Engineer: The target is a DUF4177 domain-containing protein from unclassified Myxococcales, possibly just one domain of it.

Target sequence: MRWQYKRVELDIADVAEASFGHHLDRLGSAGWELVTAIQHARHGYSREVHLLFKRAALDMGELTPE

Starting nanobody, numbered sequentially like the target: QVQLVESGGGSVQAGGSLRLSCAASGSISSFYWVGWYRQAPGKQRELVAAIYSDGGTVYADFVKGRFTISRDNAKNTVYLQMNSLKPEDTAVYYCKAITSSGENDYIWKSYWGQGTQVTVSS

Co-folded model of the target and the binder:
């Protein structure tokens, strides 16, 4: 089993925004599973959030999400 | 630097129509997501309608087919056609765009417009 990975970097305000669930559902419909979220904390809180997703690479030509 | 310019707001009587426009100012290669939101005084901002770069749309339940979102790829502009307007549609309407870059290392950048007033009188 091979995995494709995607990292989405976004502002924390976008995570809290009401449309965020639509973005997750769109990624999910393209086969992406959320693995973890990372927020860098150096000298206080960063507004950057990194979401890490994985998807099975077996059918790489079948999923072409934007 | 990207700026969003909303236009098309104004005052209309109930049952009337307005067309809002959200145009990108400056260099922009693609929108991942463009959404119209509204906020009435004393209320939370809520999603009205949105369009993804592939043409997929989202509508809030209260729209009930009265509003249509569309995009003009040549003008980098997204439109919200609002028909059968009701007094409860009175609000400041904002557009929000999310741009994206990369393929497996996606960076979403979001931008808000300053808003345009829509007033619907009975």
């Amino acid at each position: 089993m091979r995995w494709q990975y995607k990292r989405v970097e976004l502002d924390i305000a976008d995570v809290a925004e009401a449309s965020f669930g639509h973005h997750l559902d769109r990624l999910g419909s393209a086969g992406w599973e959320l693995v973890t979220a990372i927020q860098h904390a150096r000298h206080g809180y960063s507004r950057e959030v990194h979401l890490l997703f994985k998807r099975a690479a077996l059918d790489m030509g079948e999923l072409t999400p934007e | 630097q990207v700026q969003l310019v909303e236009s098309g707001g104004g005052s209309v009587q109930a049952g009337g129509s307005l067309r809002l426009s959200c145009a990108a100012s400056g260099s922009i290669s693609s929108f991942y997501w463009v959404g119209w939101y509204r906020q009435a005084p004393g209320k939370q901002r809520e999603l009205v309608a949105a369009i993804y770069s592939d043409g997929g749309t989202v509508y809030a339940d209260f729209v009930k087919g009265r509003f249509t979102i569309s995009r003009d790829n040549a003008k980098n502009t997204v439109y919200l056609q609002m028909n059968s307007l009701k007094p409860e549609d009175t609000a400041v309407y904002y557009c929000k765009a999310i741009t994206s870059s990369g393929e497996n290392d996606y960076i979403w950048k979001s931008y808000w417009g300053q808003g345009t007033q829509v007033t619907v009188s009975s």

Analyst: All structures here are computed, so every effect on binding is a prediction rather than a measurement.

Engineer: What does S53D in the binder's CDR2 do?

Analyst: Predicted affinity is about the same. S53 has no stable contact with the target, while the aspartate forms a salt bridge with target R26, and binder Y106 picks up packing against target K6. Binder D54 already pairs with R26, so a second acid may add little. The starting design stays the baseline.

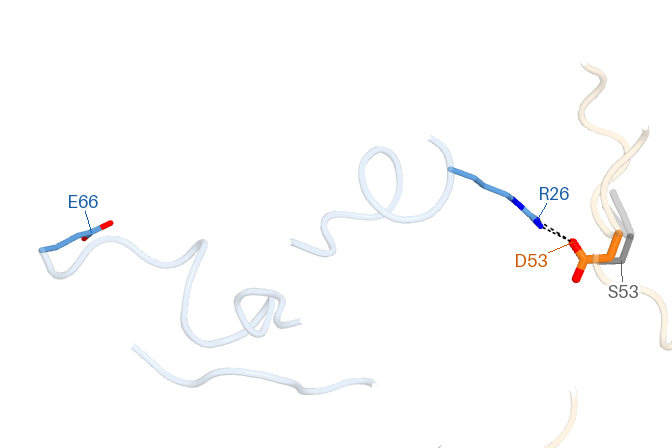
S53D near target R26 and E66, with the old side chain gray, the new one orange and target residues blue. Only one of the repeated predictions is pictured each time, with dashes for its possible hydrogen bonds; the text follows the consensus of the predictions, so the two can differ.

Engineer: How about K96F in CDR3?

Analyst: Computed binding goes down. The lysine bridges two target acids, D14 and E17, and the mutant has no reliable docking position. A phenyl ring cannot balance those negative charges, which is the likely cost.

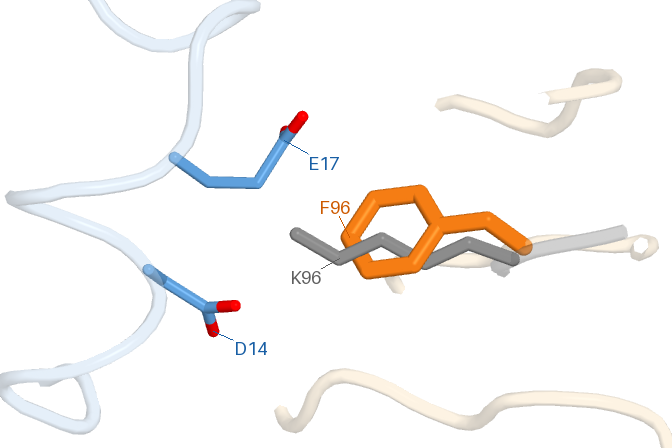
K96F overlaid on the earlier design's pose, with target D14 and E17.

Engineer: And W108T, further along that loop?

Analyst: It is a poorer predicted binder. W108 rests against V8 and L10 on a target strand and H23 on a helix, while its backbone hydrogen-bonds to that of E9. Threonine is probably too small to span strand and helix, though this mutant's placement is uncertain.

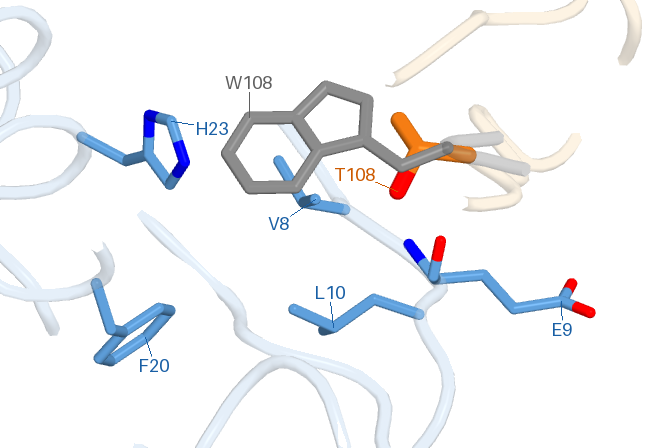
W108T overlaid on the earlier design's pose, with target V8, E9, L10 and H23.

Engineer: What if Y52Q, K96A and D105Q go in together?

Analyst: Predicted affinity is much lower, and no dependable complex emerges. In the baseline, Y52 hydrogen-bonds to target H23 and the backbone of H22, and lies against H23 and R26. K96 holds its two salt bridges, while D105 only grazes target R7. Losing the ring and the positive charge plausibly matters most, but this mutant cannot separate the swaps.

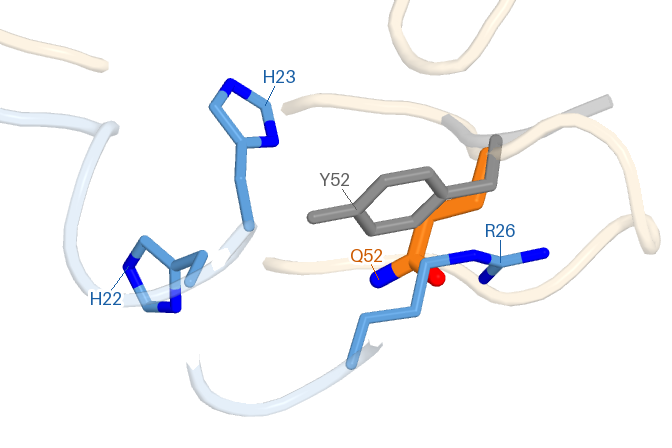
Y52Q overlaid on the earlier design's pose, with target H22, H23 and R26.

Engineer: What happens with S53I?

Analyst: Computed binding holds level. Neither serine nor isoleucine makes a lasting target contact, so the extra hydrophobic bulk seems to have nothing to settle against. Binder Y106 again gains packing on target K6, without evident benefit.

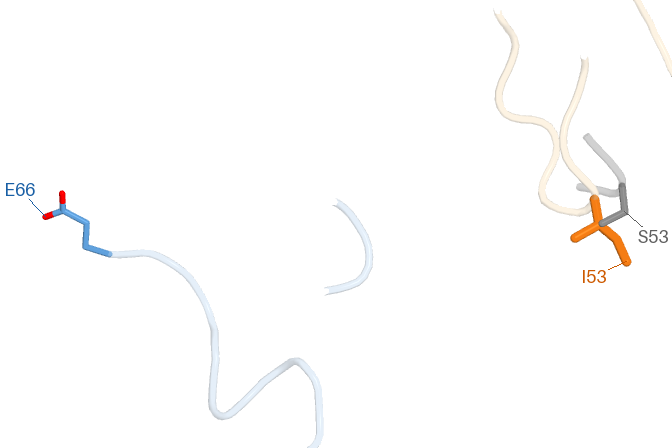
S53I with target E66.

Engineer: How does Y52N fare alone?

Analyst: It is a far poorer predicted binder, with no trustworthy pose. Asparagine can form hydrogen bonds, but it lacks tyrosine's reach and the broad face that lies on target H23 and R26. This single swap suggests that polarity alone cannot stand in for Y52.

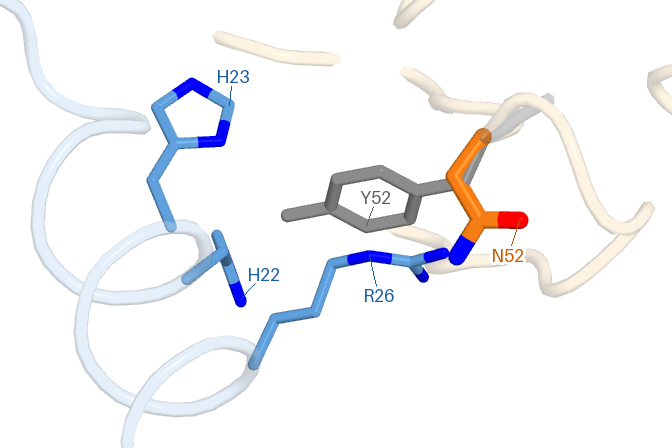
Y52N overlaid on the earlier design's pose, with target H22, H23 and R26.

Engineer: And Y52E paired with S53T?

Analyst: Computed binding goes down sharply, and the docking is again unresolved. Glutamate could in principle pair with target R26, but it gives up the ring that packs on the helix. Position 53 has tolerated two other swaps, so I suspect the lost tyrosine, although Y52E isn't isolated here.

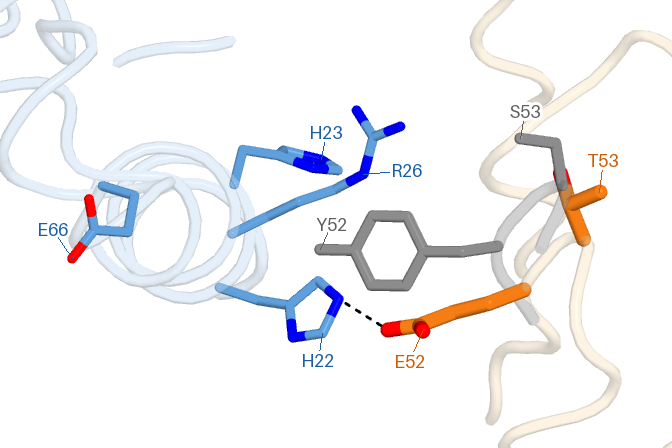
Y52E and S53T with target H22, H23 and R26.

Engineer: What about W108Y, one aromatic for another?

Analyst: Predicted affinity is lower, and the binder's position is uncertain. Tyrosine has a smaller ring and adds a polar hydroxyl. Taken with the threonine mutant, this suggests that the surface formed by target V8, L10 and H23 prefers tryptophan's large double ring. The baseline is still the starting design.

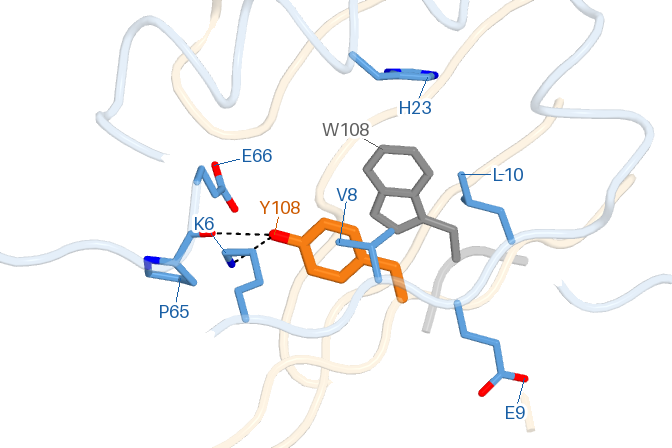
W108Y with target V8, E9, L10 and H23.

Engineer: What does V58I in CDR2 give?

Analyst: A better predicted binder. Both side chains pack against target H22, and isoleucine's extra carbon may cover that ring more fully. Across the interface, binder D105 and Y106 gain packing on target R7 and K6, though the latter also appears in mutants with no benefit. V58I joins the baseline.

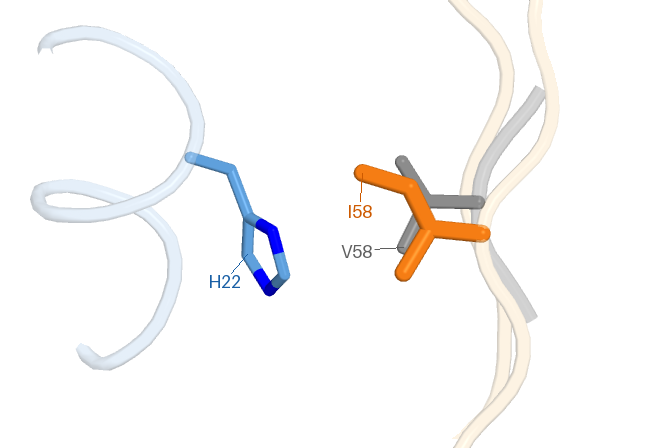
V58I with target H22.

Engineer: On that baseline, what about Y106N in CDR3?

Analyst: Predicted affinity is far lower. Y106 hydrogen-bonds to target K6, packs on K6 and V8, and pairs its backbone with R7 and E9. Asparagine keeps only the backbone bond to R7.

Other contacts go too: binder Y52's bond to the H22 backbone, K96's salt bridge to E17, and D105's packing on R7. The short side chain may anchor the loop too weakly, letting the whole binder shift.

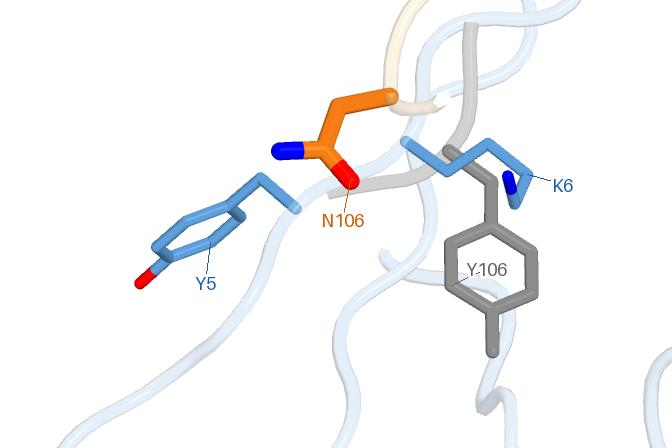
Y106N with target Y5 and K6, the old binder overlaid on the new pose.

Engineer: How does W33F in CDR1 do with E103Y in CDR3?

Analyst: Computed binding goes up. Phenylalanine packs on target S19 and H23 just as tryptophan does, and neither residue at 103 contacts the target consistently. Framework residue Y37 regains a hydrogen bond to S19 that the starting design has. The smaller ring may fit the helix better, but neither swap can take sole credit. Both enter the baseline.

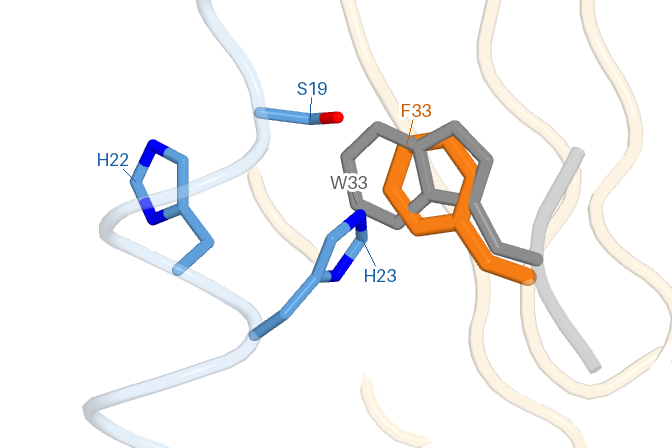
W33F with target S19, H22 and H23.

Engineer: Suppose we combine F33W, I98L and I107V?

Analyst: That mutant is a poorer predicted binder. Position 33 still touches target S19 and H23, position 98 still touches H23, and position 107 still touches E9, so the contacts don't explain the drop. It fits a preference for phenylalanine at 33, but either CDR3 swap could contribute.

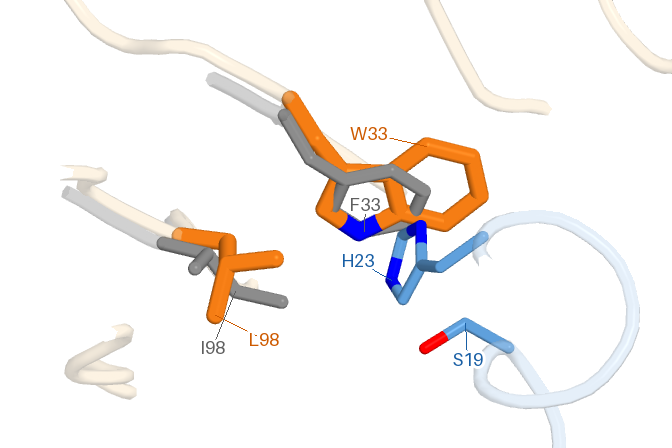
F33W and I98L with target S19 and H23.

Engineer: What does D105N do by itself?

Analyst: Predicted affinity is essentially unchanged. In this baseline, D105 forms a salt bridge with target R7, packs against it and hydrogen-bonds to its backbone. Asparagine loses the charge pair but still packs and hydrogen-bonds there, and binder N104 gains a backbone bond to R7. These changes may offset each other. The baseline stays as it is.

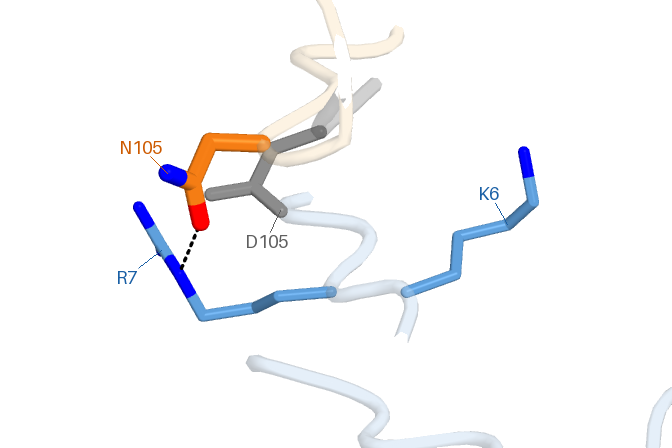
D105N with target K6 and R7.

Engineer: And D105N together with Y106E and K109R?

Analyst: Predicted affinity is higher. E106 forms a salt bridge with target K6 in place of tyrosine's hydrogen bond and packing, while keeping the V8 contact and the backbone bonds to R7 and E9. N105 hydrogen-bonds to R7, and binder Y103 and N104 gain backbone-mediated bonds to K6 and R7. Position 109 stays out of steady contact.

Since D105N alone makes little difference, the new charge pair is a plausible cause, but Y106E isn't isolated. Glutamate and tyrosine both reach K6 and V8, which asparagine at 106 does not. All three swaps join the baseline.

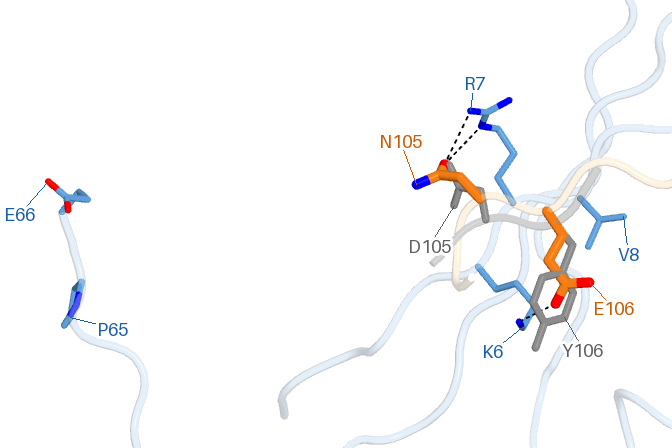
Y106E and D105N with target K6, R7 and V8.

Engineer: What comes of D54R, E106Y and S110E?

Analyst: Computed binding goes down steeply, leaving no convincing pose. The swaps remove D54's salt bridge to target R26, E106's to K6, and S110's hydrogen bond to D14. They would also put arginine near R26 and glutamate near D14. Repulsion between like charges is a reasonable inference, though the blame can't be divided.

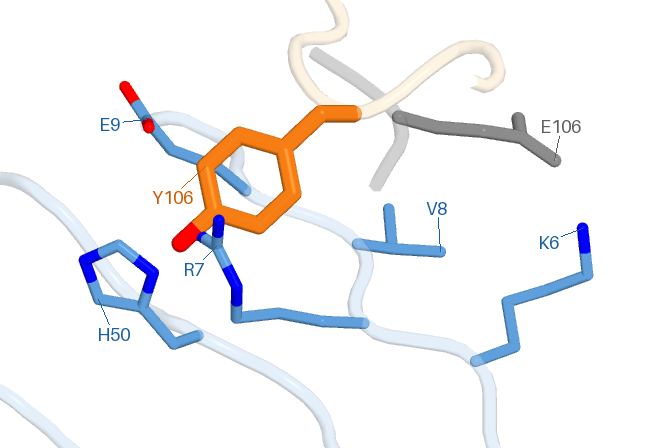
E106Y overlaid on the earlier design's pose, with target K6, R7, V8 and E9.

Engineer: How about I28V, S53G and I98L?

Analyst: Computed binding stays roughly where it is. Binder positions 28 and 53 make no steady contact before or after, and leucine at 98 packs on target H23 as isoleucine does. That makes I98L a less likely cause of the earlier drop with F33W and I107V. None of these swaps is kept.

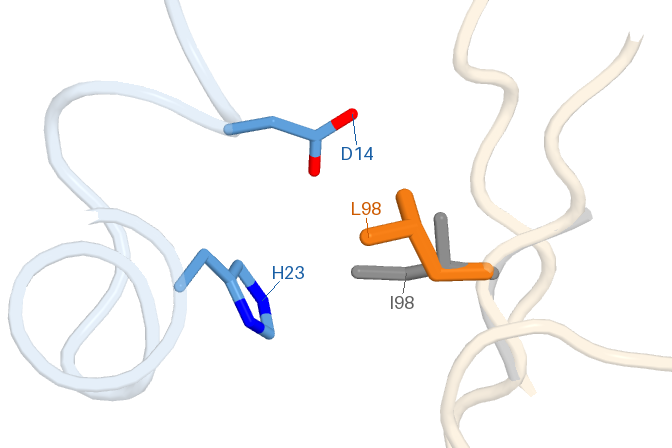
I98L with target D14 and H23.

Engineer: Which design comes out best overall?

Analyst: The baseline carrying W33F, V58I, E103Y, D105N, Y106E and K109R. Its predicted affinity is far higher than the starting design's, and its interface is modeled with confidence.

Final sequence: QVQLVESGGGSVQAGGSLRLSCAASGSISSFYFVGWYRQAPGKQRELVAAIYSDGGTIYADFVKGRFTISRDNAKNTVYLQMNSLKPEDTAVYYCKAITSSGYNNEIWRSYWGQGTQVTVSS

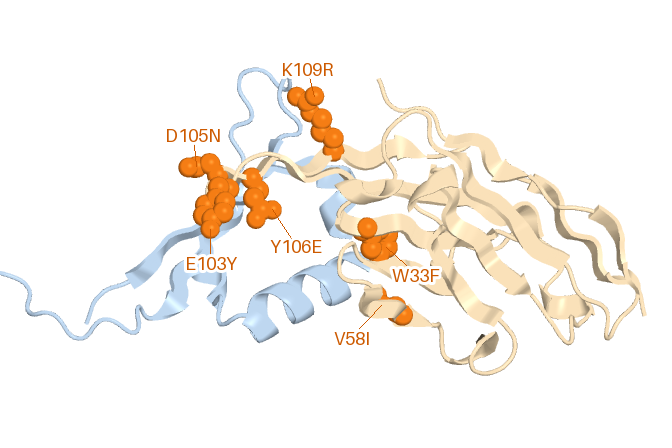
The final complex, with the target pale blue, the binder pale orange and side chains that differ from the start as orange spheres.

Engineer: So what does this target want from a binder?

Analyst: The predictions favor aromatic and hydrophobic cover for the target helix around S19, H22 and H23. That means tyrosine at binder position 52, isoleucine at 58, an aliphatic residue at 98 and, less certainly, phenylalanine at 33. Tryptophan at 108 links that helix to V8 and L10 on the strand.

Along the strand, they favor CDR3 backbone pairing with target R7 and E9, and a side chain at 106 that reaches K6 and V8, glutamate in the best design. Opposite charges complete the interface: binder E106 with K6, D54 with R26, and K96 with D14 and E17. Binder Y37 and S110 add hydrogen bonds around that acidic patch.

The predictions argue against shrinking Y52 or W108, removing K96's charge, putting asparagine at 106 and, probably, placing like charges near target R26 or D14. Position 53 tolerates varied side chains, but even an added salt bridge there brings no computed gain.